# A minibinder against a Pleurodeles waltl C-type lectin domain-containing protein

The starting design was a 90-residue minibinder that laid its first strand alongside a strand of the target, a C-type lectin domain-containing protein from Pleurodeles waltl.

Target: MEGLKGYLCKDLNESICVMCPYNWMVFREGCYFISEELKSWTSSEEYCVSRQSHLLLIDDEEEMNFIEAKGTSKSFFWIGLQINGSRPEWTWLNGSTLQKDRIPTNIGEAVSSCASYNKKKMYSVKCNDTHKWICEKKAIQFSKRSFDSNQLSKDQF

Starting design: NNEKFLLVFQFGGGETYEAKISKNESPEKIVKIFEKAAKKAKTEKEVKFLAIVARFFVNMYKLDDKDMKKIVKILKKALKRAKKEEAKKQ

A model of the two together, with the target as the first chain:
Amino acid sequence: MEGLKGYLCKDLNESICVMCPYNWMVFREGCYFISEELKSWTSSEEYCVSRQSHLLLIDDEEEMNFIEAKGTSKSFFWIGLQINGSRPEWTWLNGSTLQKDRIPTNIGEAVSSCASYNKKKMYSVKCNDTHKWICEKKAIQFSKRSFDSNQLSKDQF
Amino acid sequence: NNEKFLLVFQFGGGETYEAKISKNESPEKIVKIFEKAAKKAKTEKEVKFLAIVARFFVNMYKLDDKDMKKIVKILKKALKRAKKEEAKKQ
């Protein structure tokens, strides 16, 4: 898509101003929270939802590089990938189906339907196990695009 | 409410400025944030970008005319600086 490539190139030189919760990390137009505590998958997602966010949805290699740069290699982190009870396939929380070459590696448990992340790899884990977690949400963005499209409101602040 | 945020300006030329800001931040600190951000802006386009952000902040923090005029003065100075810098490259 030529139009899409042109858009990405134009953004390399465009100024942006973003805002994330304090103690969250900023990457591109996203805010990321890396927990110090351990919770089940469900409790981790509930935490993220309470912060108007969701468990991490992994987009690309640059995002994984950013996460690795934050010293995450020694821990396992819940991400927003699971087998939903009504379907036997891995699905991201946004509804996208996982590509076959990215299926989580099973870690020894017979019933494993939640995904954990470590060192750019995904692991199939029992949902009641406790892990650290990563929340992700869209940053509040102050830009010509958001101003022209009227996407920013006081309710977001 | 004591909610706090990390505010990040990423300029097209590659420079960044980060500030801690509270939901109920003082007008004085908001003016200071724009003063520091303006010192990082090197082009007219980057200063015009700051003007757009400043309008959001005037509305969000309900800044009065005195504080808004301080920010306008800061941005006018930054615009003069940026025009001089761009003229040197010509």

Binder K4, L6, V8 and Q10 formed backbone hydrogen bonds with target Y22, C20, V18 and I16, respectively. Between them, F5, L7 and F9 covered target C17 and M19. From the binder's second helix, F49 lay over target S15 to C17, while V53, F56, F57 and M60 gathered around target F142.

All structures and binding outcomes here came from computation, and none from measurement.

## F to I at position 5, M to N at position 60

This mutant scored far below the starting design and had no reliable pose. Binder F5 had rested on target M19 and C20, and M60 on target F142. Losing either nonpolar contact could have been responsible.

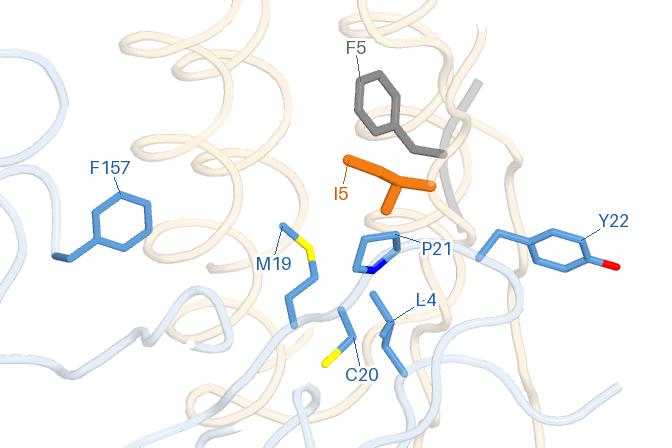
F to I at position 5 near target M19 and C20, with the old side chain gray, the new one orange and target residues blue. The close-ups each come from a single predicted structure, whose polar contacts are dashed; some don't hold up in repeat predictions, and the text doesn't count them.

## Q to R at position 10, G to A at position 12

These swaps were predicted to boost binding, and the mutant became the running best. R10 kept glutamine's backbone bond and packing with target I16. In the adjoining loop, A12 held the bond to target S15 and added contact with E14. Its methyl group may have helped, though neither swap was tried alone.

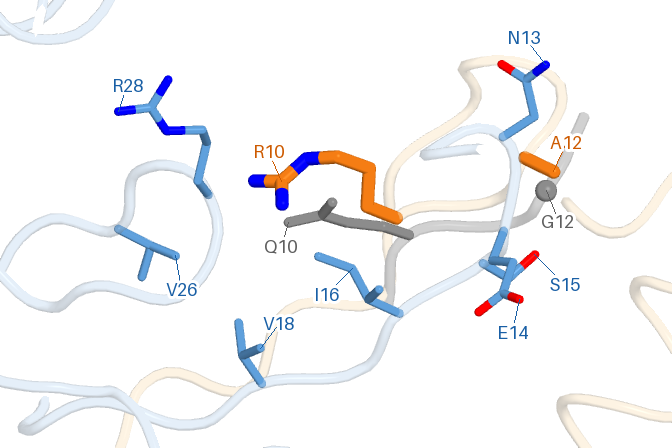
Q to R at position 10 and G to A at position 12, near target E14, S15 and I16.

## L to M at position 6, I to H at position 52

The pair was predicted to be severely damaging, leaving no dependable pose. L6 had bonded to target C20 and touched V26, while I52 had met target K144 and F147. The effects of a more flexible strand residue and a polar helix ring could not be separated.

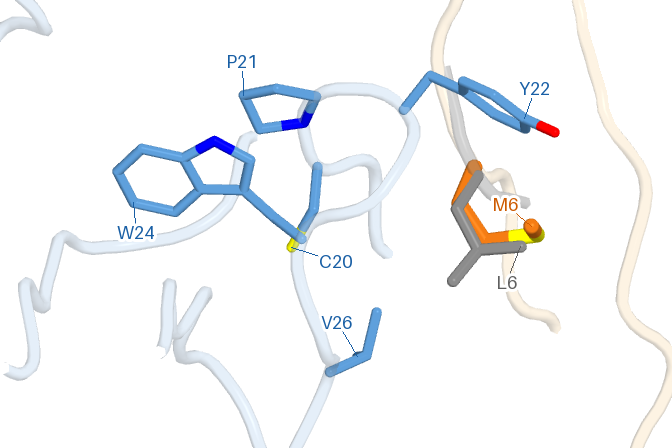
L to M at position 6, near target C20 and V26.

## K to Y at position 20, M to A at position 60

This mutant fell far below the running best and could not be placed confidently. K20, on the second strand, had lain against target Y22. As with the earlier asparagine, shortening M60 may have uncovered target F142, but again another swap came with it.

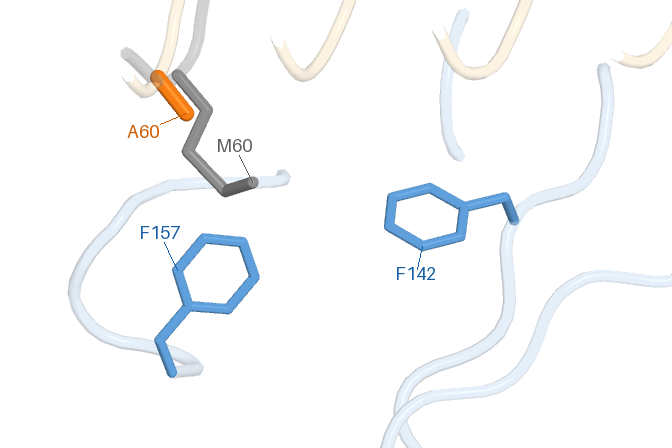
M to A at position 60, near target F142.

## K to F at position 4, V to M at position 47

Together these were predicted to diminish binding. F4 retained lysine's backbone bond and packing with target Y22, and M47 lost only a glancing touch on target F157. Binder R10 and K23 even gained contacts, so the interface did not explain the decline.

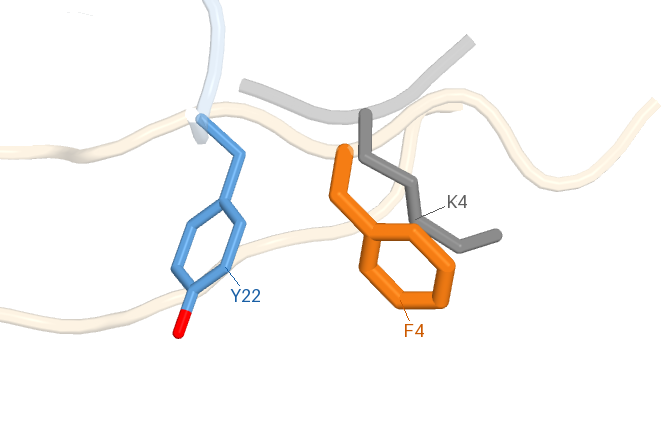
K to F at position 4, beside target Y22.

## I to D at position 52, F to Q at position 56

The mutant was predicted to bind more tightly and took over as the running best. D52 gave up isoleucine's packing on target K144 and F147 and merely brushed S143. Q56 still lay against target F142. This part of the helix apparently suited polar side chains, perhaps because it was partly exposed to water.

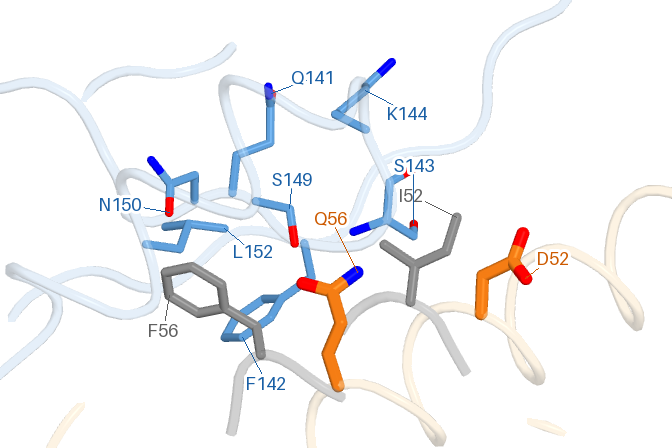
I to D at position 52 and F to Q at position 56, near target F142, S143 and K144.

## K to Q at position 4, F to S at position 57

These swaps were predicted to destabilize the complex greatly. Q4 kept the backbone bond to target Y22 but lost the packing, and the small S57 no longer reached target F142. Each removed nonpolar cover from an aromatic ring, a plausible cost.

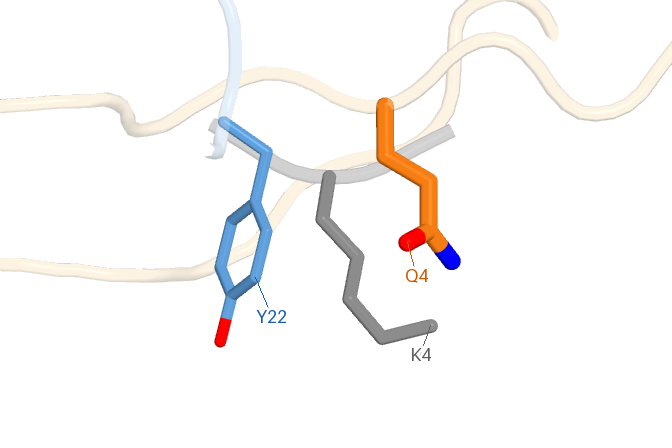
K to Q at position 4, beside target Y22.

## K to Q at position 4, F to V at position 11

This combination scored far below the running best. Q4 again lost its packing on target Y22, while V11, like F11, only grazed target S15. Binder V8 also left target V26, although R55 gained F157. The repeat cast suspicion on Q4 without isolating it.

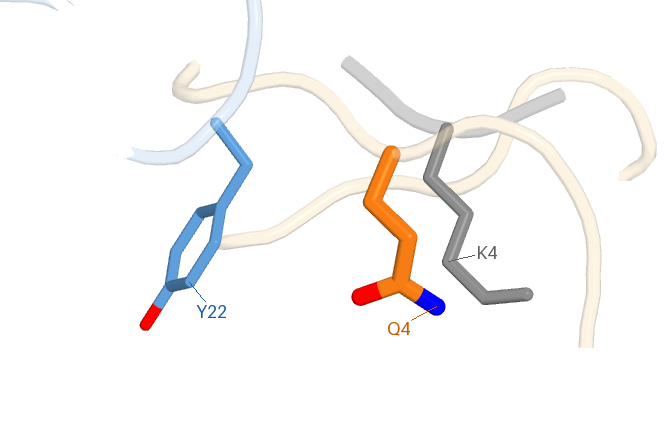
K to Q at position 4, with target Y22.

## L to F at position 6, Q to N at position 56

A much weaker complex was predicted, with no trustworthy pose. The rigid F6 ring may have disturbed the strand pairing at target C20, or N56, one methylene shorter than glutamine, may have fallen short of target F142.

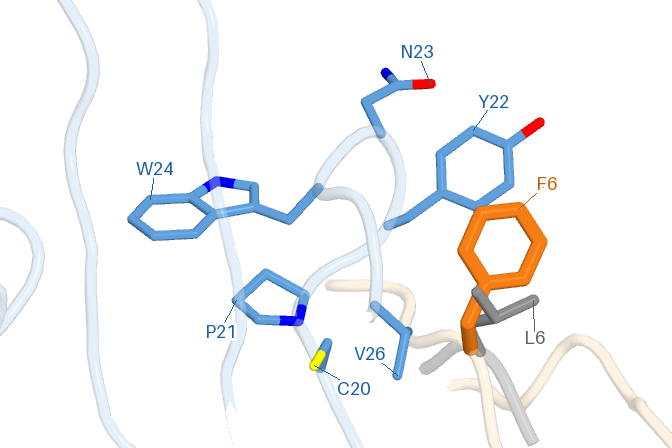
L to F at position 6, near target C20, Y22 and V26.

## F to H at position 11, F to W at position 49

The swaps were predicted to diminish binding sharply. H11 still just skimmed target S15, and W49 covered target S15, I16 and C17 as phenylalanine had. Binder A12 lost target E14, hinting that the bulkier tryptophan or more polar histidine had shifted the loop.

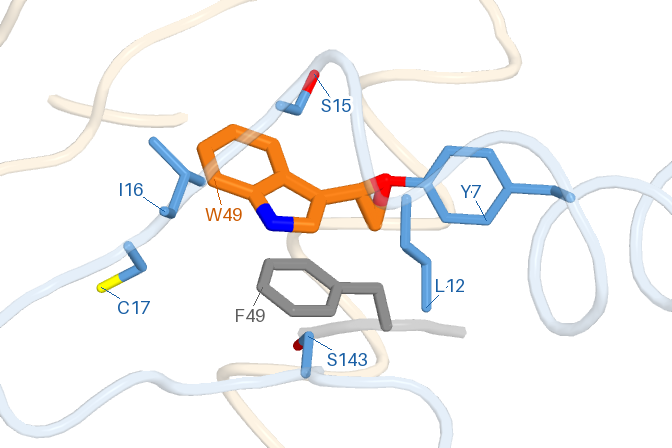
F to W at position 49, near target S15, I16 and C17.

## L to V at position 6, V to M at position 72

This pair was predicted to be advantageous and was carried forward as the running best. V6 kept the backbone bond to target C20 and now packed against it too, while binder L7 gained target F142. Position 72, in the third helix, made no lasting target contact either way. Valine's preference for strands made it the likelier contributor, though an indirect effect of M72 remained possible.

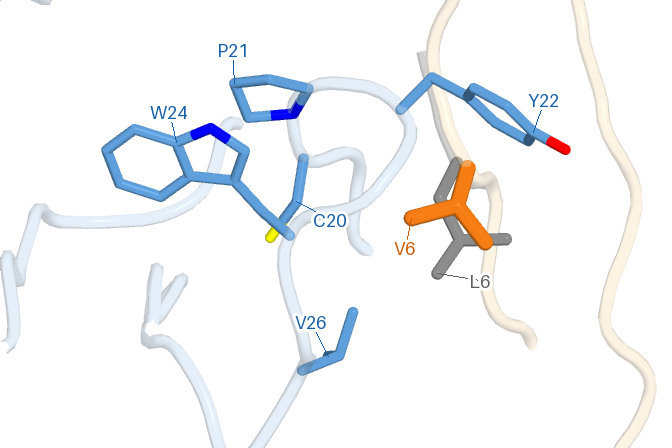
L to V at position 6, near target C20 and V26.

## F to Y at position 5, K to E at position 32

Both were predicted to be tolerated, with no clear gain, so the running best stood. Y5 preserved the aromatic contact with target M19 and C20, apparently with room for its hydroxyl. The charge reversal in the first helix lay off the interface.

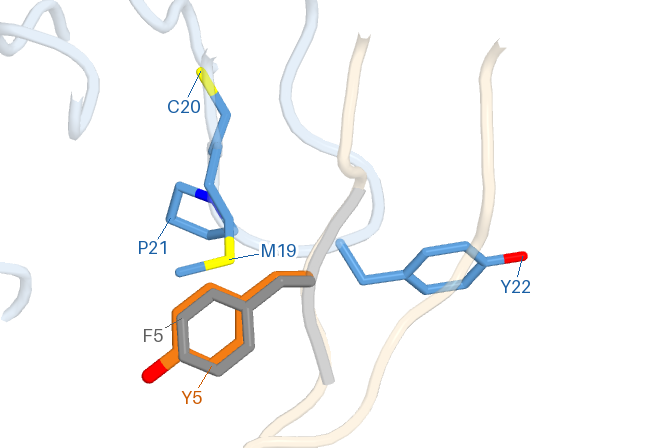
F to Y at position 5, near target M19 and C20.

## K to V at position 20, K to R at position 48

The mutant scored level with the running best and was not kept. V20 met target Y22 as lysine had, suggesting that this contact needed no charge. R48 newly reached target F157, and binder V6 shifted its packing from target C20 to Y22, without net benefit.

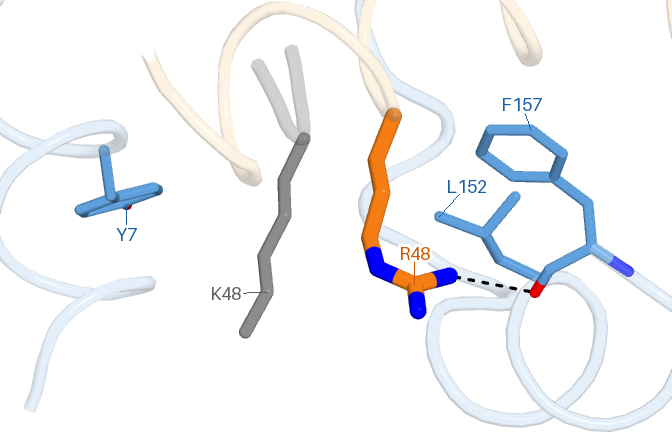
K to R at position 48, near target F157.

## K to I at position 20, R to E at position 55

Predicted binding was essentially unchanged, and the running best stayed. I20 also rested on target Y22, and V6 shifted the same way. Where R55 had made no stable contact, E55 formed a salt bridge with target R145 and touched F147. Binder R10 paired with target E29 as well. Exposed salt bridges often add little, because water competes for the charges.

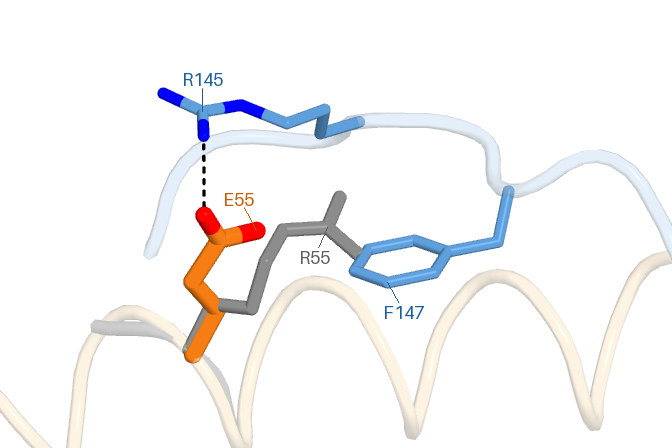
R to E at position 55, overlaid near target R145 and F147.

## F to N at position 9, I to F at position 21

These swaps were predicted to be highly damaging, and no convincing pose emerged. F9 had covered target C17, whereas I21, on the second strand, had hardly met target M19. A small polar N9 may have opened the nonpolar interface, or F21 may have crowded the binder's fold.

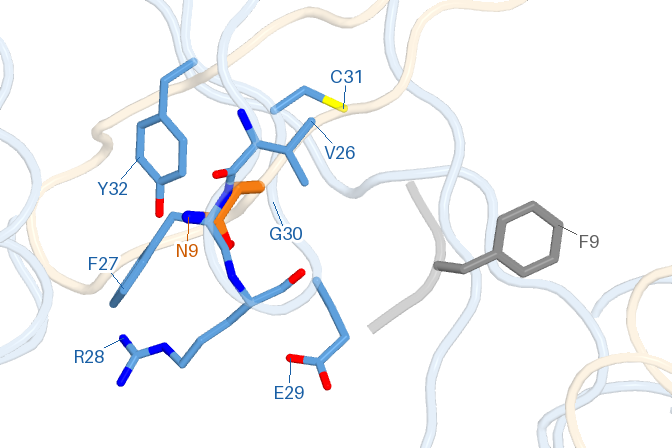
F to N at position 9, overlaid with target V26 to Y32.

## V to W at position 6, F to L at position 57

This mutant was predicted to bind more weakly than the running best. W6 kept the backbone bond to target C20 but traded packing there for target M1 and Y22, also bonding to the Y22 backbone. L57 still touched target F142, and binder F5 and K20 gained contacts. Losing valine's close fit or the ring at 57 may have outweighed these additions.

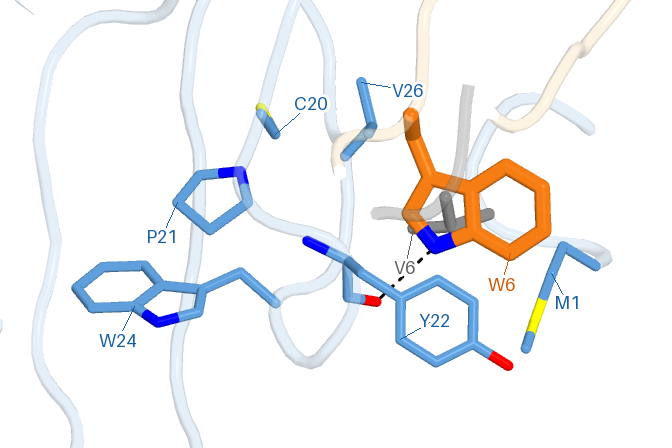
V to W at position 6, near target M1, C20 and Y22.

## The final design

The overall best carried L to V at position 6, Q to R at position 10, G to A at position 12, I to D at position 52, F to Q at position 56 and V to M at position 72. It scored far above the start, with a confidently modelled interface in which Q56 also bonded to the backbone of target S143.

Final design: NNEKFVLVFRFAGGETYEAKISKNESPEKIVKIFEKAAKKAKTEKEVKFLADVARQFVNMYKLDDKDMKKIMKILKKALKRAKKEEAKKQ

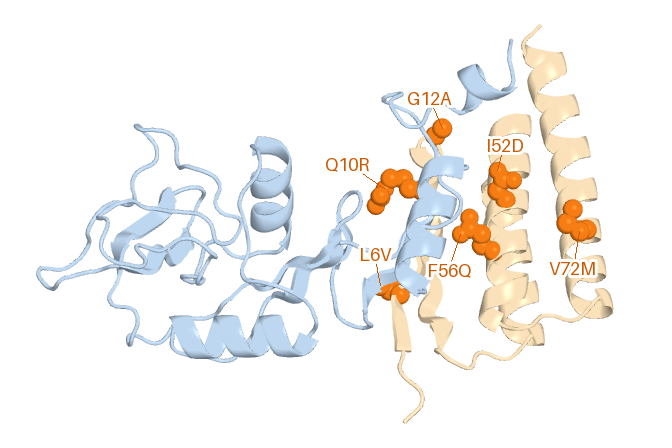
The final complex, with the target pale blue, the binder pale orange and side chains that differ from the start as orange spheres.

## What the target wants

The predictions favored a binder strand paired with target I16 to Y22 through positions 4, 6, 8 and 10, with lysine at 4, compact valine at 6, arginine at 10 and alanine at 12. They favored nonpolar cover for target C17 and M19 from an aromatic residue at 5, L7, F9 and F49, and for target F142 from V53, F57 and M60. Polar D52 and Q56 suited the edge of that patch, and position 20 accepted lysine, valine or isoleucine against target Y22.

Since swaps came in pairs, the warnings are tentative. The predictions disfavored replacing K4 or F11, putting methionine or aromatics at 6, enlarging F49, and shrinking residues 5, 9, 57, 60 or Q56. Extra contacts with target R145, F147 and F157 brought no predicted gain.